Mutating an antibody Fv against a RelE/ParE family toxin

The target is a bacterial toxin of the RelE/ParE family, from a type II toxin-antitoxin system. Every structure and outcome here is a computer prediction, and none has been tested by experiment.

Target sequence: MTKVADKFFSKHKKVYEKFIENIKSYYHFKNPNVDIKAMKSYKNLYRMRINDYRVVYKLVNGEIKIVSVIAVGSRGQIYNDF

Starting Fv: VH: QVQLQQSDAELVKPGASVKISCKASGYTNSLLPFHWAKQKPEQGLEWIGYIIIMYGSTKYNEKFKGKATLTADKSSSTAYMQLNSLTSEDSAVYFCKRDFSEHWGQGTTLTVSS VL: DIQMTQSPASLSVSVGETVTITCRASENVGRYLAWYQQKQGKSPQLLVYAISYAADGVPSRFSGSGSGTQYSLKINSLQSEDFGSYYCQHEYKNILTFGGGTRLEIK

The predicted pose of the binder on its target:
């Protein structure tokens, strides 16, 4: 997890809890009704929408690695710049 | 692989408190919920709650609010459960479990005896 | 709160028999249903997740099925190592609920 993403989640713990719920729902419980999209320009890179946020993560050897969080509707603040 | 090591069995008197530990290897364990469950002798499993070690986020089964307090030490990847005001009804094996995996701790036996 | 009612509570069977264990939920639990095996003095181990998906290393004689409020674990051609307790488990928003368990004993 990047330092920027870690700082975001330390302040938005409910968003992190929802991210974990959605990851389990999609991958473990095989539920297709989770807002996850593959990022076409990048291998094994995915984007999950949670309310006004998008969590960008990689799936590497069955492990989830959080890359960044993008705020939507707050002028598109980007948490993955660093 | 992930390993979950729980603290040793405890024998305590009614009214006391006890703190049970669950230590995990690896950074990725800090990102996932660690659940705690109770199993009385010859009985089923009962969910107590979870903690996310990375952020200290917790959720409790209503039955265990006030009885159990979940804490964590991020630097050692260790989850803790404190049980307060112990009675004989608290005598059980307590398990920790990492979410999203098959890994359970070995269990910690608590005996509350007058 | 969701209640998980498991049946039978205990069952005496012989090696080679086929066993079905049932878990009934008080409301629709969707795909958020798992089965665990627990041997005497040991920690529970995952057998089946998302109703019917076998966990890694689980023998093919174990199969899960069901929908809505009723779910089953089937054990074909029971082996001596299969004796122990079995639990269904439901999950909702990271809250876990266990069934009461089924003790499977040698006849």

Binder residues carry the prefix HC (heavy chain) or LC (light chain), and residues without a prefix belong to the target. Numbering runs sequentially along each chain, not by an antibody scheme.

The starting design lies along a largely helical face of the toxin. HC L31 in CDR-H1 and HC I52 and HC Y55 in CDR-H2 gather around Y16. In CDR-H3, HC F100 rests on I23 and K24. K24 also forms salt bridges with HC D99 and LC E91 and a hydrogen bond with LC N94. LC R31, LC Y32, LC Y49, LC A50 and LC Y53 cover the stretch from H28 to N31, where helix gives way to loop. Each round mutates the incumbent, the best design so far, and is compared with it.

Round 1. Bearing HC Y55F, the binder is predicted to bind with about unchanged strength. Removing the hydroxyl from this CDR-H2 ring costs the hydrogen bond to D6, and a backbone hydrogen bond to K13 also goes. The phenylalanine stays against F9, S10 and Y16 and adds packing on M1 and D6, which may offset the loss. The starting design remains the incumbent.

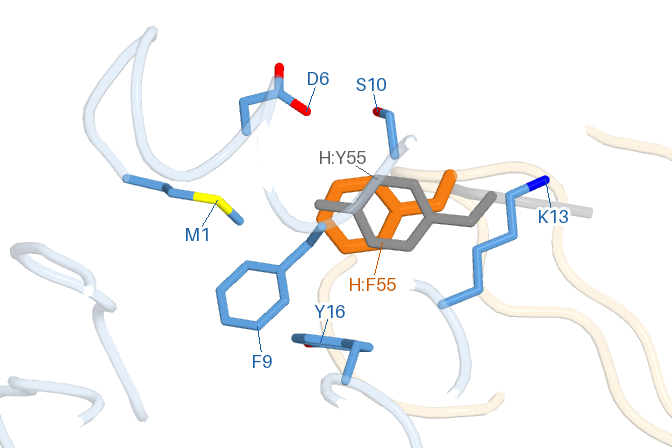
HC Y55F with M1, D6, F9, S10, K13 and Y16, showing the old side chain in gray, the new one in orange and target residues in blue. The close-ups each come from a single predicted structure, whose polar contacts are dashed; the discussion ignores those that don't recur across predictions.

Round 2. As a result of HC L32F, predicted affinity increases. The leucine in CDR-H1 only grazes I20, whereas the phenylalanine lies against I20, I23, K24 and the strand residue I64. HC F100 now reaches Y27 and I64 too, and HC N29 hydrogen bonds to E63. The larger ring appears to fill a hydrophobic space between helix and strand. This design becomes the incumbent.

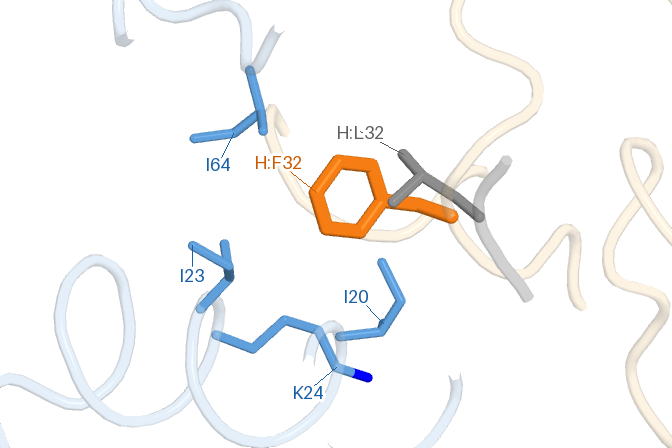
HC L32F with I20, I23, K24 and I64.

Round 3. Introducing HC F32Y, LC Y32M and LC N94E sharply decreases predicted affinity. HC Y32 hydrogen bonds to the I64 backbone but keeps only I20 of its packing partners, and HC F100 loses Y27 and I64. LC M32 stays on F29 without the tyrosine's hydrogen bond to S25. In CDR-L3, LC E94 gives up the hydrogen bond to K24 and puts a negative charge near E21. Both the disturbed packing and the repulsion could contribute. None of the three is kept.

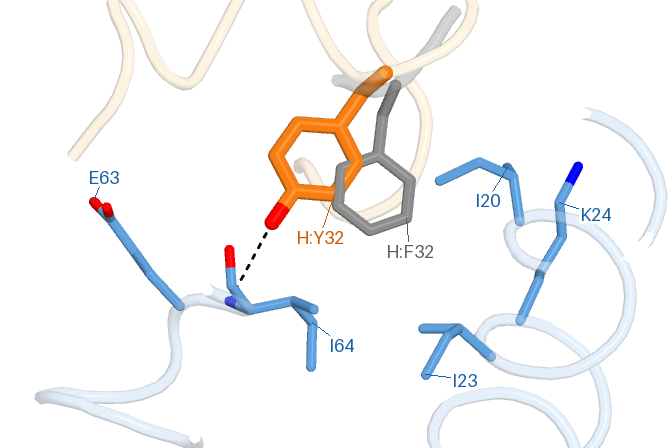
HC F32Y with I20, I23, K24, E63 and I64.

Round 4. Relative to the incumbent, which now carries HC F32, the design with HC Y55F is predicted to bind better. The hydrogen bond to D6 is again lost, while the ring holds F9, S10 and Y16 and adds K13. Elsewhere HC L31 gains F9 and HC V2 gains E63, though HC N29 loses its bond to E63 and HC F32 and HC F100 slip off K24. The same mutation was neutral in round 1, so its value seems to depend on how the neighboring loop sits. HC F55 joins the incumbent.

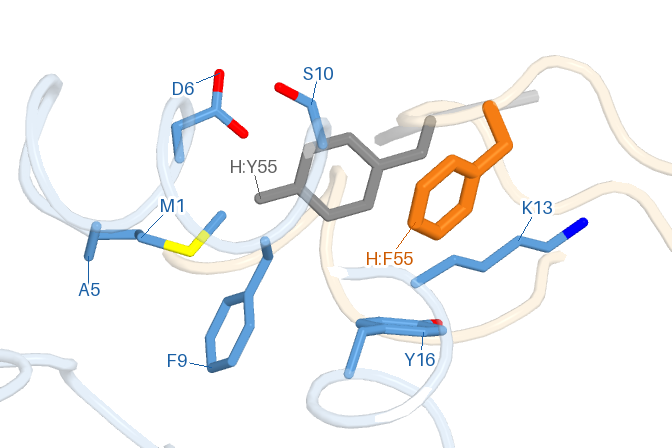
HC Y55F with M1, A5, D6, F9, S10, K13 and Y16.

Round 5. Once HC S30N, HC F100L and LC R31N are in the sequence, affinity is expected to be lower. HC position 30 makes only glancing contact with either side chain. HC L100 retains I23 and I64 and touches K24, but loses Y27, H28 and the backbone hydrogen bond to H28. LC N31 bonds to the F29 backbone, giving up the arginine's packing on F29 and N31 and its bond to the K30 backbone. The shorter side chains cover less of the helix end, a plausible cause of the decline. The incumbent stands.

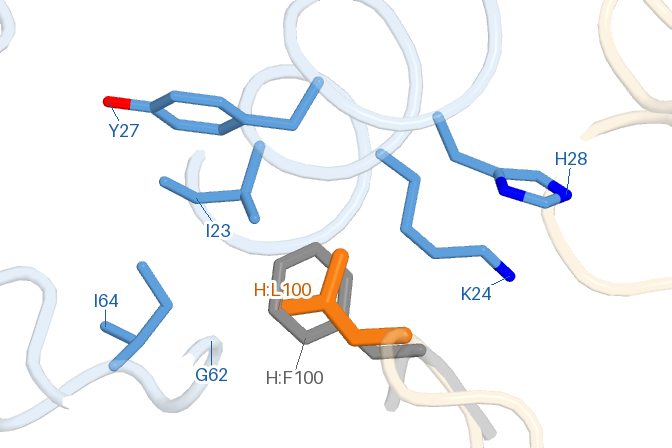
HC F100L with I23, K24, Y27, H28, G62 and I64.

Round 6. HC F32V, HC F100Y and LC A50R are predicted to render the binder far less potent at binding the target. No reliable pose emerges, so there are no new contacts to read. The mutations alter both rings that sit on I23 and I64, and put a long cation where a small CDR-L2 alanine meets F29 and K30. Any of these could upset the fit, and all are discarded.

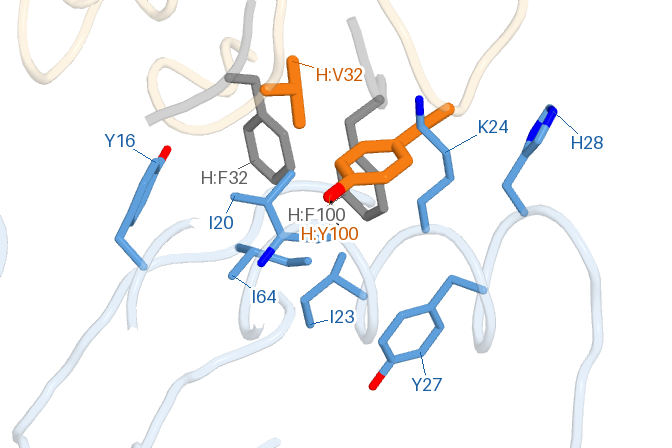
HC F100Y and HC F32V with Y16, I20, I23, K24, Y27, H28 and I64.

Round 7. Bearing HC Y27F, LC Y32F and LC Y53G, the binder is predicted to bind much less strongly. HC F27 leaves K65, where the CDR-H1 tyrosine rested, and only brushes E63. LC F32 still packs on F29, but glycine at LC position 53 has no side chain to lay against K30. HC V2 and HC L31 also lose E63 and F9, respectively. Loosening at separate edges of the interface may add up, and the incumbent is unchanged.

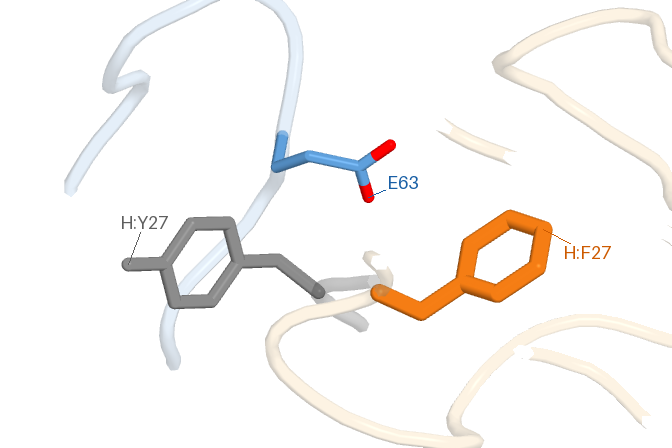
HC Y27F with E63, the old binder laid onto the new pose.

Round 8. As a result of HC L31I, modelled affinity decreases. The isoleucine keeps I66 and the backbone hydrogen bond to Y16, and trades packing on F9 for Y16 and I20. HC V2 loses E63. Branching closer to the backbone evidently changes what this side chain reaches, but the contacts do not clearly explain the decline. HC L31 stays.

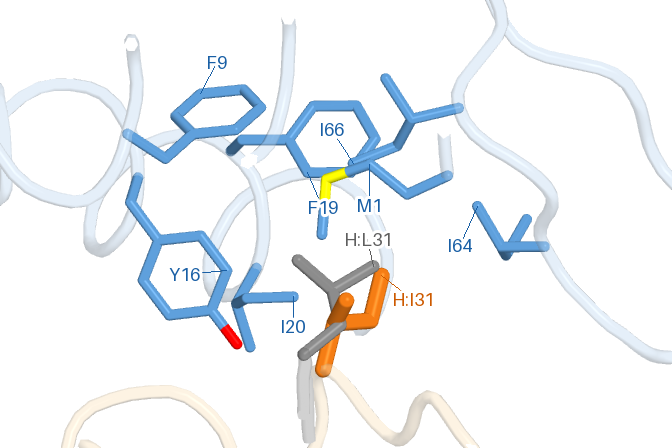
HC L31I with M1, F9, Y16, F19, I20, I64 and I66.

Round 9. Introducing HC M54F, HC D99R and LC Y49L lowers predicted affinity. In CDR-H2, HC F54 extends the methionine's contact with F9 to M1, D6 and S10. HC R99 turns to hydrogen bond with H28, abandoning the salt bridge to K24. In the framework, LC L49 keeps H28 but loses K30. Reversing the charge beside K24 is a likely cost, though it is not tested alone. The set is dropped.

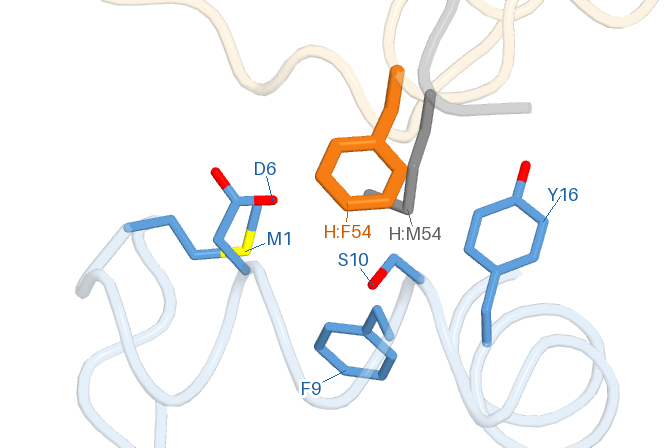
HC M54F with M1, D6, F9, S10 and Y16.

Round 10. Relative to the incumbent, the design with HC T28D, HC F100Y and HC S101E is expected to bind worse. HC T28 and HC S101 both hydrogen bond to E63, and neither acidic replacement does. HC D28 leaves I64 for M1, while HC E101 sits against G62 and E63, like charge beside like. HC Y100 holds I23, Y27 and I64 but loses H28. Replacing hydrogen bond donors with acids seems a poor match for E63. Nothing is carried forward.

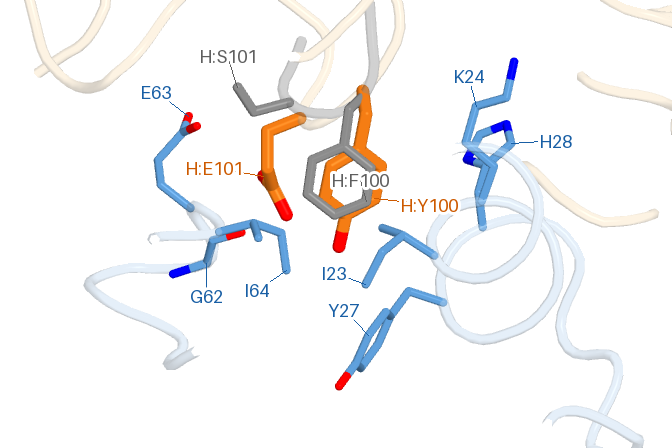
HC F100Y and HC S101E with I23, K24, Y27, H28, G62, E63 and I64.

Round 11. With HC Y27G, HC F55Y and LC R31E in place, expected affinity is lower. HC G27 loses the packing on K65. HC Y55 regains the hydrogen bond to D6 with the same packing partners, although round 4 favored phenylalanine here. LC E31 is only loosely in touch with F29 and N31, and its side chain cannot donate a hydrogen bond to the K30 backbone. All three may contribute, and the incumbent stays.

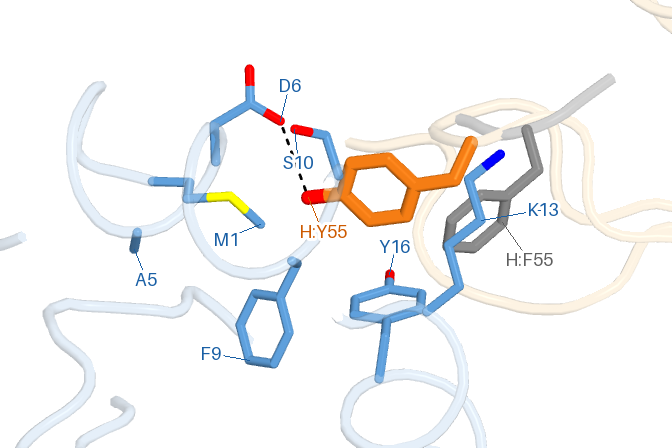
HC F55Y with M1, A5, D6, F9, S10, K13 and Y16.

Round 12. HC F100N is expected to leave the binder far less potent at binding the target. The phenylalanine spans I23, Y27, H28 and I64, while the asparagine makes no lasting contact, and neighboring HC S101 loses its bond to E63. This single mutation suggests that a small polar amide cannot replace a large nonpolar surface here. HC F100 is retained.

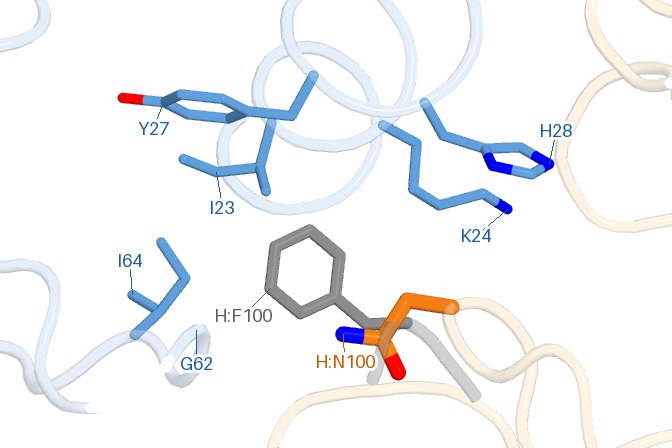
HC F100N with I23, K24, Y27, H28, G62 and I64.

Round 13. Bearing LC R31F, the binder is computed to bind less strongly. The CDR-L1 arginine lies along F29 and N31 and hydrogen bonds to the K30 backbone, but the ring merely skims F29. This site seems to suit a long, flexible donor, which also fits the asparagine and glutamate variants of rounds 5 and 11. LC R31 stays.

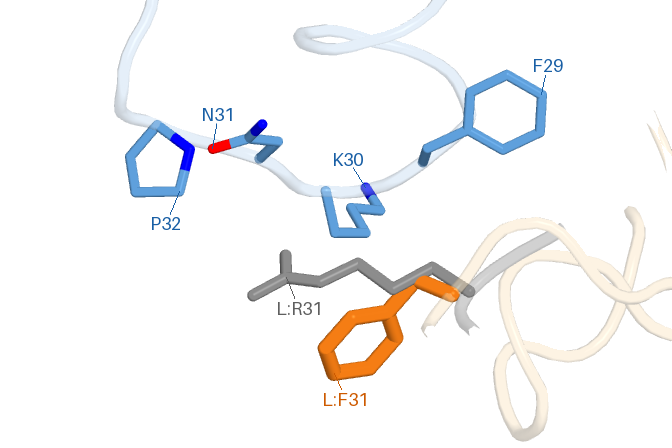
LC R31F with F29, K30, N31 and P32.

Round 14. As a result of HC T28S, predicted affinity roughly holds. The threonine bonds to E63 and packs on I64, whereas the serine bonds to the I64 backbone. A small hydroxyl side chain apparently finds a partner on this strand with or without the methyl group. The incumbent keeps HC T28.

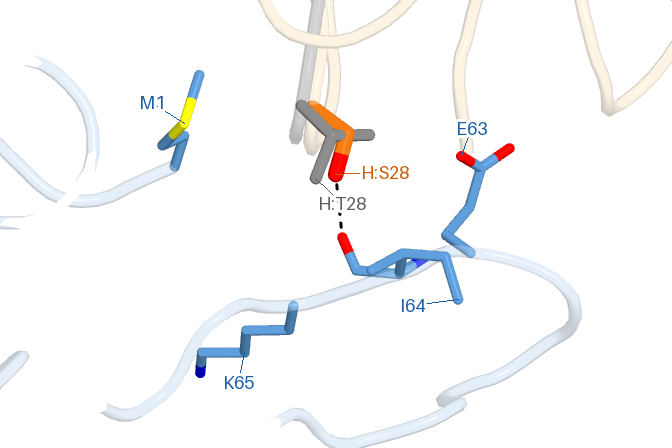
HC T28S with M1, E63, I64 and K65.

Round 15. Introducing HC L31N, HC M54D and LC Y49W greatly decreases modelled affinity. HC N31 stays with Y16 but loses F9 and I66. HC D54 leaves F9 and finds no stable partner, and LC W49 keeps H28 without K30. Placing polar groups beside the hydrophobic F9 is a plausible cause, though the tryptophan may share in it. All three are set aside.

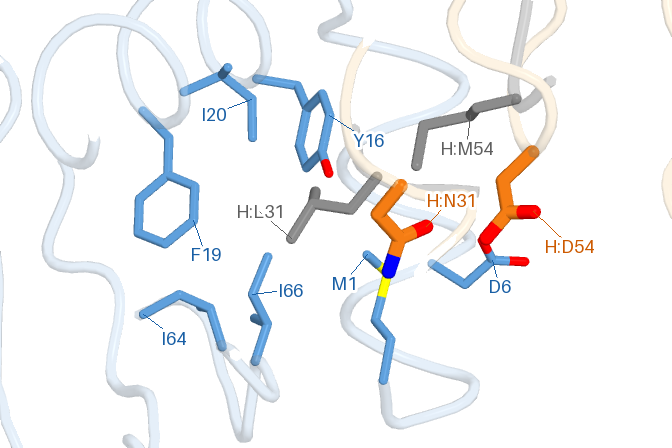
HC L31N and HC M54D with M1, D6, Y16, F19, I20, I64 and I66.

Round 16. Relative to the incumbent, the design with HC L31I, HC M54L and LC Y32R is predicted to bind better. HC I31 gives up I66 but keeps F9, unlike in round 8, and adds packing on Y16, F19 and I20. HC L54 spreads from F9 to D6 and S10, while HC F55 moves off F9. LC R32 packs on F29 as the tyrosine did. HC Y27 gains V60, and HC S30 hydrogen bonds to D6. Since HC L31I alone was unfavorable, the gain seems to need one or both of its companions. All three enter the incumbent.

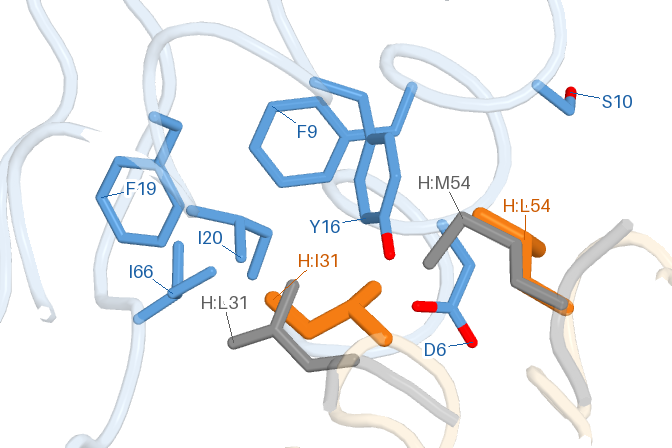
HC L31I and HC M54L with D6, F9, S10, Y16, F19, I20 and I66.

That design is the best of the run. It carries HC L31I, HC L32F, HC M54L, HC Y55F and LC Y32R, has a confidently modelled interface, and is predicted to bind far better than the start.

Final Fv: VH: QVQLQQSDAELVKPGASVKISCKASGYTNSIFPFHWAKQKPEQGLEWIGYIIILFGSTKYNEKFKGKATLTADKSSSTAYMQLNSLTSEDSAVYFCKRDFSEHWGQGTTLTVSS VL: DIQMTQSPASLSVSVGETVTITCRASENVGRRLAWYQQKQGKSPQLLVYAISYAADGVPSRFSGSGSGTQYSLKINSLQSEDFGSYYCQHEYKNILTFGGGTRLEIK

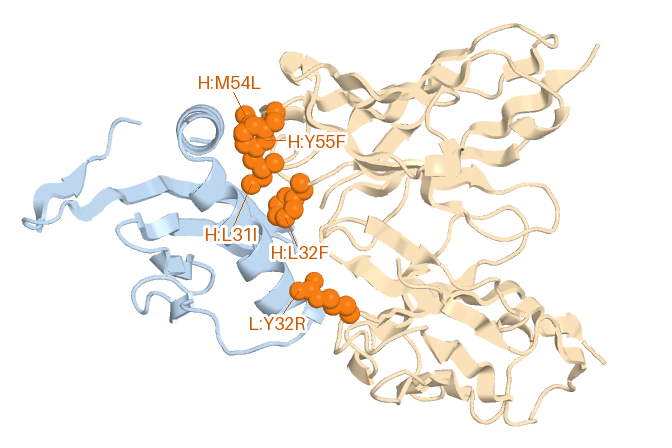
The whole final complex, with the target in pale blue, the binder in pale orange and side chains that differ from the start as orange spheres.

For this target, the predictions favor hydrophobic coverage of the helical face and adjoining strand. The clearest preferences are for phenylalanine at HC positions 32 and 100, which together cover I20, I23, Y27 and I64. Around F9 and Y16, they favor aliphatic residues at HC 31 and 54 and phenylalanine at HC 55, best judged in combination because the same mutation can fare differently as its neighbors change.

Around that core, the favored design has complementary polar groups. HC D99, LC E91 and LC N94 meet K24, HC K74 and HC R98 form salt bridges with D6 and E63, and a small hydroxyl residue at HC 28 bonds to the strand. At the edges, LC R31 reaches the K30 backbone, and tyrosines at HC 27, LC 49 and LC 53 pack on K65 or K30.

The predictions disfavor a small polar residue at HC 100 and phenylalanine at LC 31. With less certainty, since these changes came in groups, they also argue against polar residues beside F9, acids near E21 or E63, a positive charge at HC 99, and trimming the edge tyrosines to glycine.